# Side-chain replacements in a minibinder against a Hint domain

The binder covers an exposed strand and the neighbouring loops of a Hedgehog/Intein (Hint) domain-containing protein from *Pseudooceanicola marinus*. This surface combines accessible backbone, hydrophobic side chains and several arginines. All structures and binding outcomes here are computed rather than measured.

Target sequence: MHPEYAKSYPARNSSGARHAAVIPSDSTDLPVRPRALYVGTGGDLALRDAAGVVAIRRNVAAGTEIAFEAVRVMATGTTASDILAIW

Starting design, 91 residues: GLGVRLGPNQTVYTKRGMREIRRRLSPELRDLAEHHADSGDPRALARARRLARQQGVPADHVIVVIARFKDEPPSPERRERARRWRAAAAQ

In silico complex, binder last:
């Protein structure tokens, strides 16, 4: 895909589309609630949502987008990296 | 059960399940995990993981206790535990 195409997401080029690198933390919530997480380097994910549910996903493949409204990506239990929060 | 498998690679823990997991942990393991959650002390986490392995406790249970920690307000018992750990770390 050409870099210019990656900048023009017709369905998502509205002012609401945002993303940021995730730093996994056992004690700090994400600055905003994402609608999804993107996993750049595969591994396990330990996630927490606003209802207090903890979801542990194992062996997430690189390039996977997970539709999960995480409030926290735990450092303990997360071996995946290059994670982006998308909102 | 204490966790619900939703697929071959996904397990989900509800607030009730996490509370029960915390209750079933040995006092020392619970204190180590919660001290790590409160302070970020990597030595407490390493000790918690080692103790969990010794006790046959699943690694997920340490994770969920850490994740749950922020849902409860500080108590006198938590404050005393934090003081004990700070004193031990100063040695």
């Amino acid at each position: 895909m050409h870099p210019e195409y990656a900048k023009s997401y017709p369905a998502r080029n509205s002012s609401g589309a945002r993303h940021a690198a995730v730093i996994p933390s056992d004690s700090t919530d994400l600055p905003v609630r994402p609608r999804a997480l993107y996993v750049g380097t595969g591994g396990d994910l330990a996630l927490r949502d606003a209802a207090g549910v903890v979801a542990i996903r194992r062996n997430v493949a690189a390039g996977t987008e997970i539709a999960f409204e995480a409030v926290r990506v735990m450092a303990t239990g997360t071996t995946a990296s290059d994670i982006l929060a998308i909102w | 059960g204490l966790g619900v498998r939703l697929g071959p690679n996904q397990t989900v823990y509800t607030k009730r399940g996490m509370r029960e997991i915390r209750r079933r942990l040995s006092p020392e393991l619970r204190d180590l995990a919660e001290h790590h959650a409160d302070s970020g002390d990597p030595r407490a986490l390493a000790r918690a993981r080692r103790l969990a392995r010794q006790q046959g406790v699943p690694a997920d249970h340490v994770i969920v206790v850490i994740a749950r920690f922020k849902d409860e307000p500080p108590s006198p018992e938590r404050r005393e535990r934090a003081r004990r750990w700070r004193a031990a770390a100063a040695q």

The binder's second strand pairs with the target backbone at V54, I56 and, through the preceding loop, R58. Its fourth helix lies across the target's V54, I56 and M74. Each candidate carries replacements in the binder and is compared with the best design so far, initially the starting design.

## V12P + D71G

The binder's V12, in the second strand, rests against target A55, while D71, in the fourth helix, forms a salt bridge with target R48. Of the two designs, the starting one is predicted to be by far the better binder. The candidate cannot be placed reliably on the target. Proline may distort the strand, and glycine gives up the charge pair, but their effects are not separable.

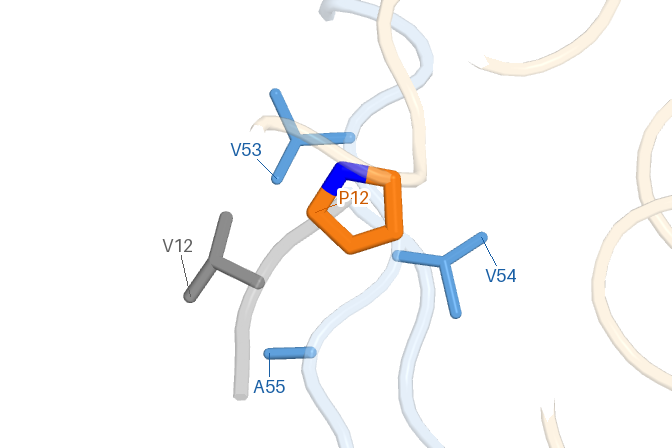
V12P laid onto the earlier pose beside target V53, V54 and A55, with the old side chain gray, the new one orange and target residues blue. In every panel, a dashed line is a polar contact in that particular model; the text counts only contacts that most of the models share.

## V12A + D71A

Alanine now takes the place of the same two residues, the partners of target A55 and R48. For predicted binding, this is highly detrimental. The pose is again uncertain. Since alanine is gentler on the backbone, lost packing or lost charge may suffice to explain both results.

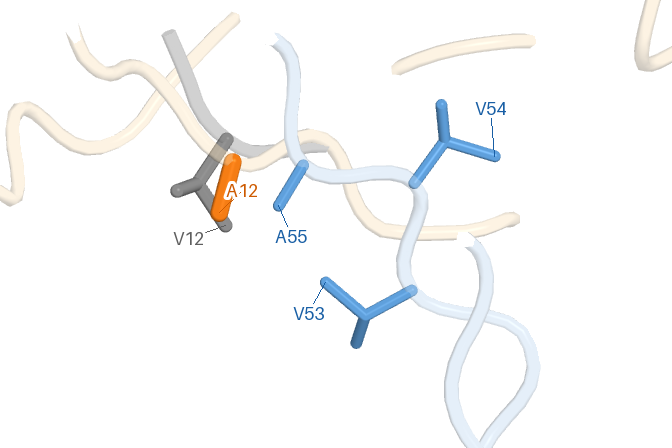
V12A beside target V53, V54 and A55.

## Q10E + H36Y

Binder Q10, in the second strand, lies against target R57 and hydrogen-bonds to it; H36, in the second helix, only grazes target D26 and T76. The modelled interaction gains strength over the starting design. E10 keeps the packing and forms a salt bridge with R57, while Y36 remains peripheral. The charge pair is a plausible cause, although it is not tested alone. Both replacements are carried forward.

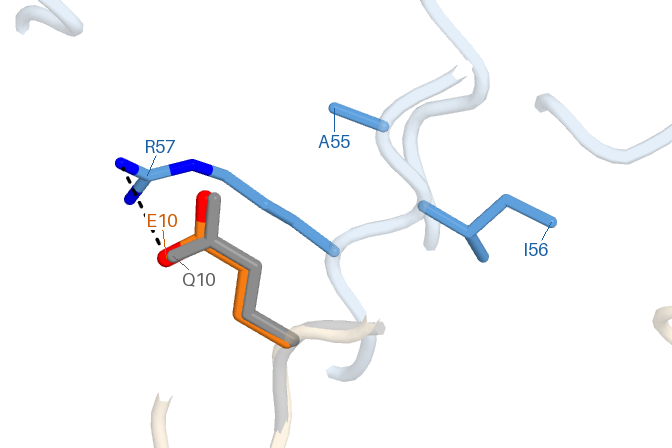
Q10E beside target A55, I56 and R57.

## Y13M + A67H

The binder's Y13 pairs with the backbone of target V54 and leans on I56. A67, in the fourth helix, touches target R48 and M74, and its backbone hydrogen-bonds to R48. Owing to these replacements, the predicted complex weakens greatly. No dependable pose emerges. Histidine may crowd a space suited to alanine, or the tyrosine ring may be missed.

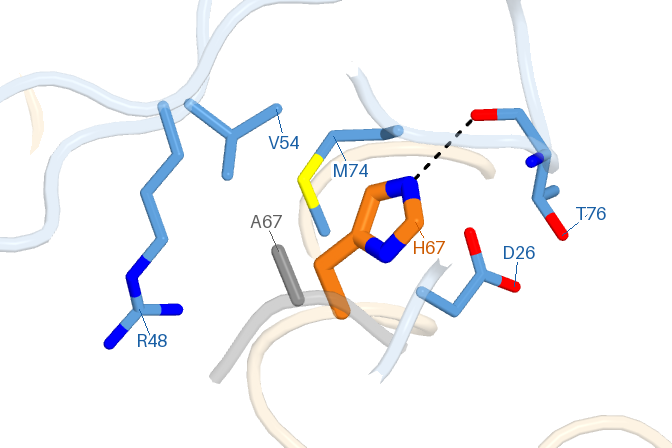
A67H among target D26, R48, V54, M74 and T76.

## D60F

D60, in the binder's fourth helix, contacts target I56 and forms a salt bridge with R58. Following D60F, the target is expected to be bound far worse than by the best design so far. The binding geometry becomes uncertain, probably because a bulky, neutral ring cannot replace a small carboxylate beside arginine.

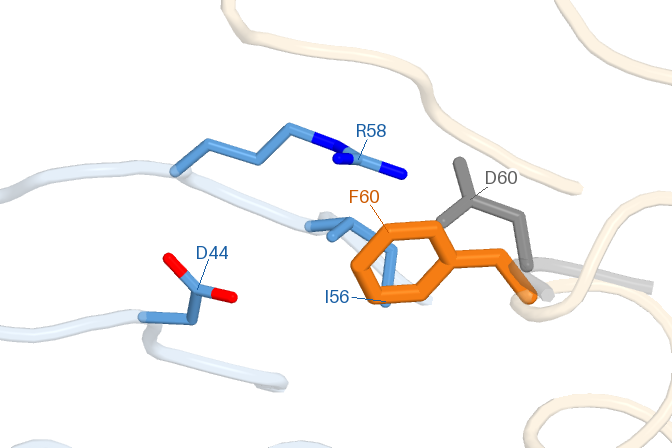
D60F near target D44, I56 and R58.

## K70L

K70, further along that helix, lies against target D26 and S27. K70L is a predicted gain for binding and is retained. L70 touches D26 alone, and binder D71 gains packing against target R48, while binder I66 loses target T76 and binder A67 loses its hydrogen bond to R48. Leucine, which favors helices, may seat this segment better, though the mixed contact changes do not settle the cause.

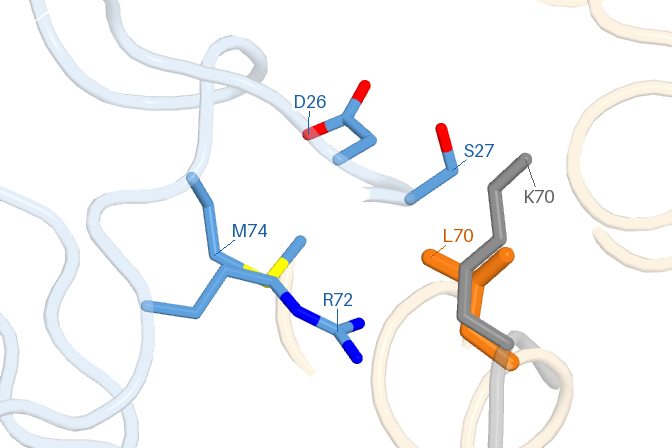
K70L near target D26, S27, R72 and M74.

## L70V

The new binder leucine, which contacts target D26, is shortened to valine. Of the two designs, neither is predicted to bind appreciably better, so L70 stays. V70 touches both D26 and S27. Packing on target R48 passes from binder D71 to A67, and a hydrogen bond from binder Y36 to D26 disappears. The position appears to accept either aliphatic side chain.

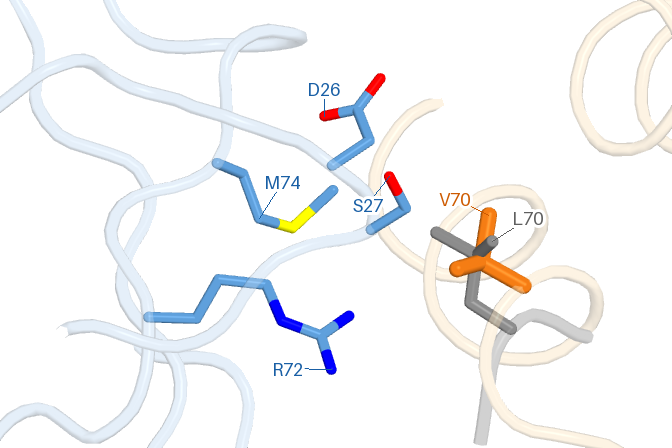
L70V near target D26, S27, R72 and M74.

## K15Q + D60N

Binder K15, in the first helix, rests on target G52, and D60 contacts target I56 and R58. For computed binding, this pair of replacements is detrimental. Q15 still reaches G52 and N60 still touches I56, but the salt bridge to R58 is gone. That loss is the likeliest reason, though Q15 may contribute.

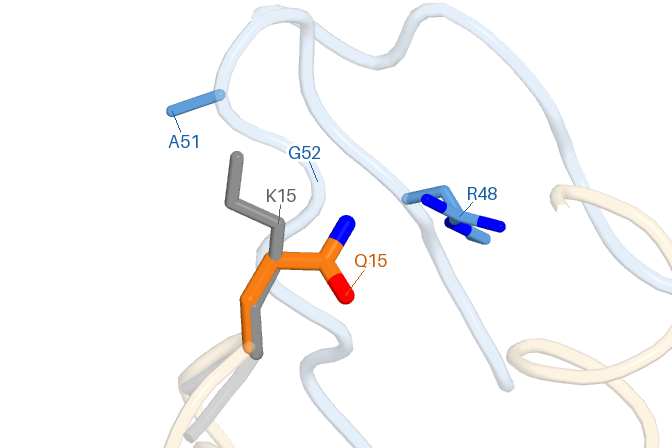
K15Q near target R48, A51 and G52.

## Y13L + K15D

These replacements alter the binder's Y13, which meets target V54 and I56, and K15, which meets G52. The modelled interaction loses much of its strength against the best design so far. The candidate has no well-defined placement. Removal of the ring, reversal of the neighbouring charge, or both could be responsible.

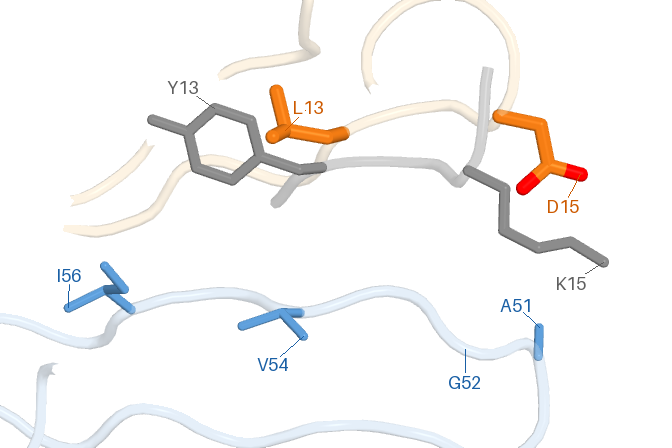
Y13L + K15D near target A51, G52, V54 and I56.

## D60N + I63L

Alongside D60, the partner of target I56 and R58, binder I63 packs against target I56, T76 and G77. Owing to the two replacements, the complex is predicted to weaken sharply. N60 again lacks the salt bridge, and L63 loses T76. Binder V64 and A67 lose target V54 and M74, respectively, and binder Y36 trades its hydrogen bond to D26 for contact with T76. The drop exceeds that of K15Q + D60N, suggesting that isoleucine's shape helps seat the helix.

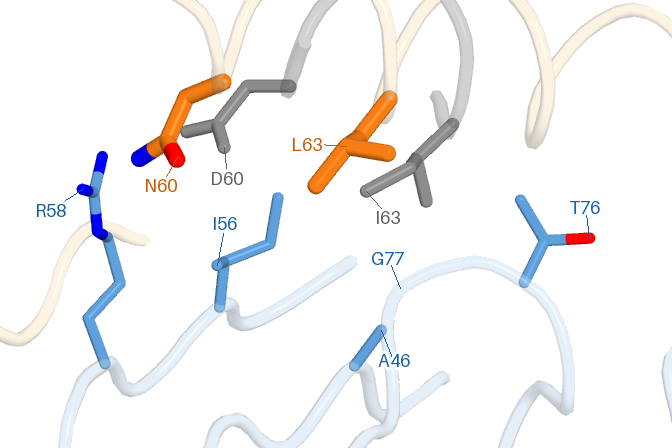
D60N + I63L near target A46, I56, R58, T76 and G77.

## P42R + R49Q

Both residues belong to the binder's third helix: P42 has no lasting target contact, and R49 skims target T76 and G77. Following these replacements, the target is expected to be bound better than by the best design so far, and both are kept. R42 makes no stable contact either, and Q49 only brushes T76. The contacts do not explain the gain.

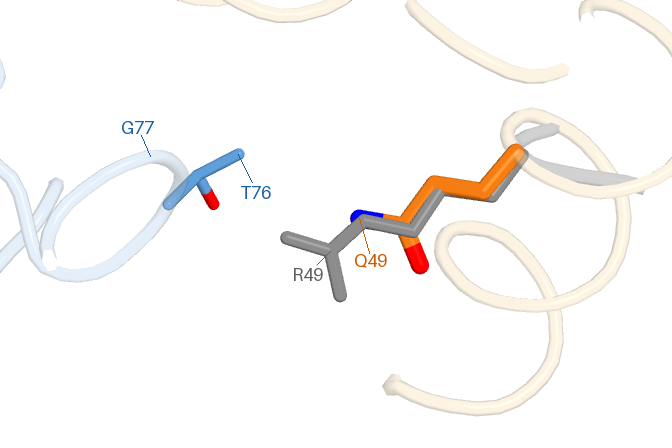
R49Q near target T76 and G77.

## Y13D + Q49V

In the updated design, binder Y13 hydrogen-bonds through its backbone to target V54, and Q49 lies at the fringe of T76. Y13D + Q49V is a large predicted loss for binding. The pose is unresolved. Aspartate, poorly suited to strands and hydrophobic surroundings, is the more likely cause.

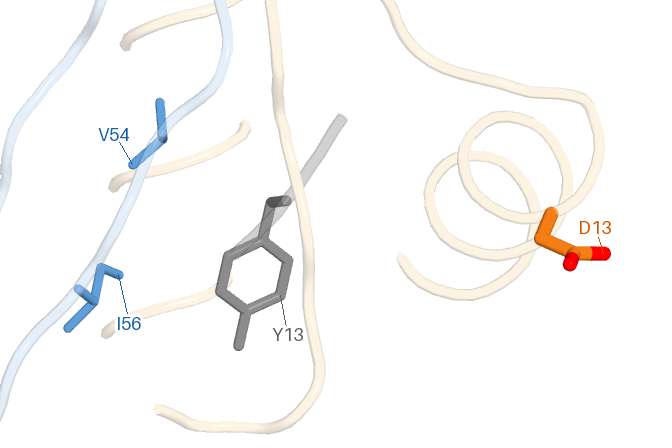
Y13D laid onto the earlier pose beside target V54 and I56.

## R79L

R79, in the binder's fifth helix, has no persistent contact with the target. Of the two designs, the best design so far is predicted to be the better binder. L79 also stays clear of the target, yet binder I63 loses contact with target M74, and binder D71 no longer packs against R48. The effect is presumably indirect.

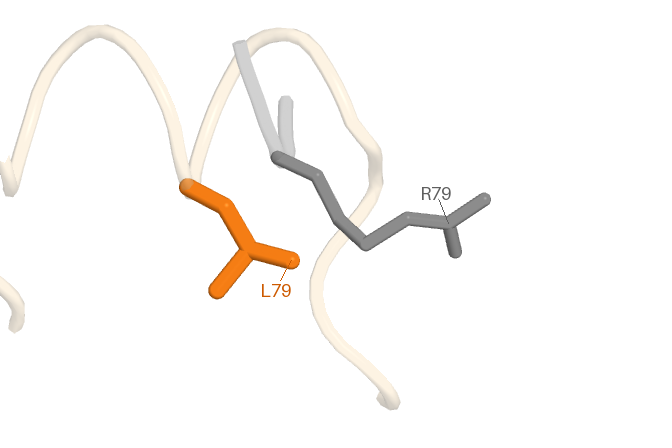
R79L, with no target residue close enough to be drawn.

## R16A

R16, in the binder's first helix, likewise has no regular partner on the target. For predicted binding, R16A is detrimental. A16 adds no contact, and binder D71 again loses its packing against target R48. The contacts do not show how this change reaches the interface.

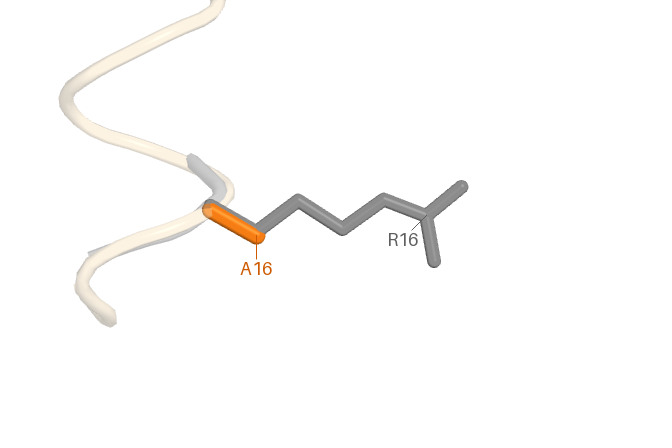
R16A, with no target residue close enough to be drawn.

## Y13N

Binder Y13, the backbone partner of target V54, is now replaced on its own. The modelled interaction is far weaker than that of the best design so far. No trustworthy pose is obtained. Asparagine could in principle make the same backbone bond, so the tyrosine side chain probably supports the strand or its packing. This fits the earlier candidates with methionine, leucine and aspartate here.

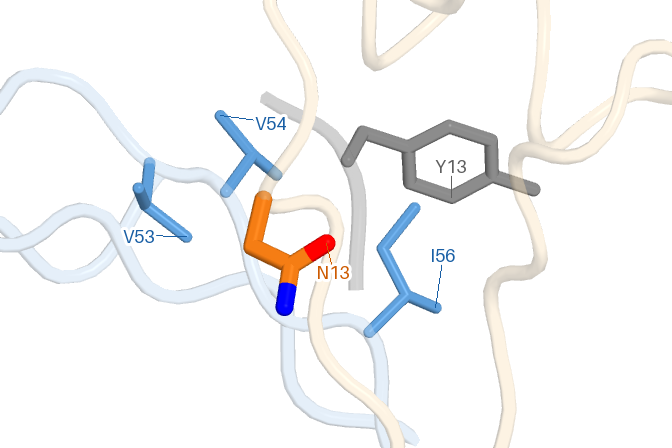
Y13N laid onto the earlier pose beside target V53, V54 and I56.

## G17Q + M18I

In the binder's first helix, G17 makes no consistent target contact, while M18 lies against target V54. Owing to these replacements, the computed complex weakens. I18 still touches V54, and Q17 finds no partner, so the contacts offer no explanation. A branched side chain, or the loss of glycine's flexibility, may strain this segment.

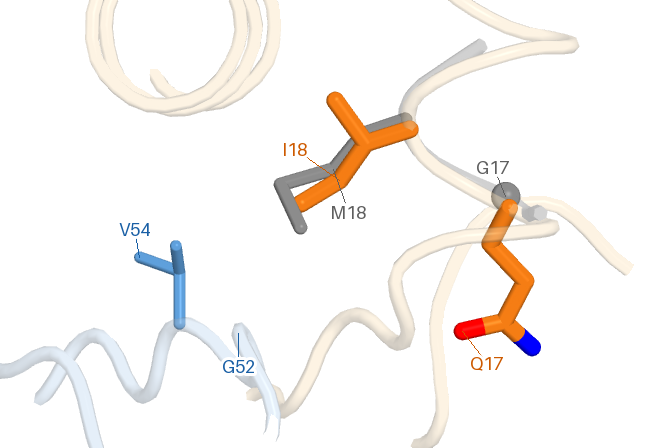
G17Q + M18I near target G52 and V54.

## The final design and the target's preferences

The best design overall carries Q10E + H36Y + P42R + R49Q + K70L. It is predicted to bind far better than the starting design, with a confidently modelled interface.

Final sequence: GLGVRLGPNETVYTKRGMREIRRRLSPELRDLAEHYADSGDRRALARAQRLARQQGVPADHVIVVIARFLDEPPSPERRERARRWRAAAAQ

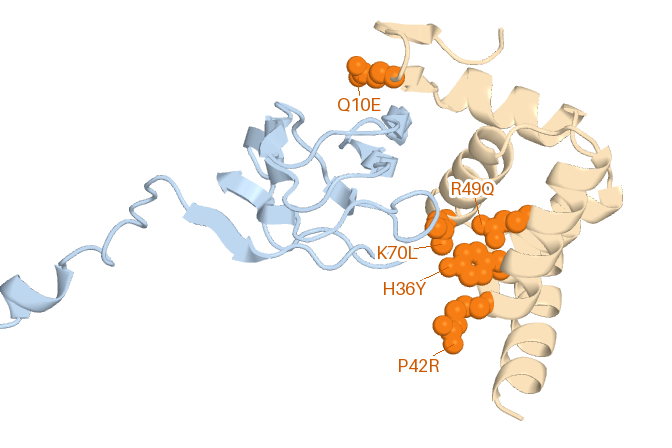
The final complex, with the target pale blue, the binder pale orange and side chains that differ from the start as orange spheres.

The predictions favor a binder whose N9, T11 and Y13 pair with the target backbone at R58, I56 and V54, with valine retained at binder position 12 and tyrosine at 13. They also favor acidic side chains facing the target's arginines: E10 at R57, D60 at R58 and D71 at R48. Of these, only position 60 is varied alone.

Hydrophobic packing completes the modelled interface. Binder M18 and V64 cover target V54, I63 spans I56, M74, T76 and G77, and the small A67 meets M74. Near target D26, binder position 70 is better served by leucine or valine than by lysine, and Y36 supplies a hydrogen bond.

The predictions argue against replacing Y13 or removing the charge at D60 and, less directly, against changing V12 and D71, enlarging A67 or reshaping I63. Even binder R16 and R79, which lie outside the interface, appear worth keeping.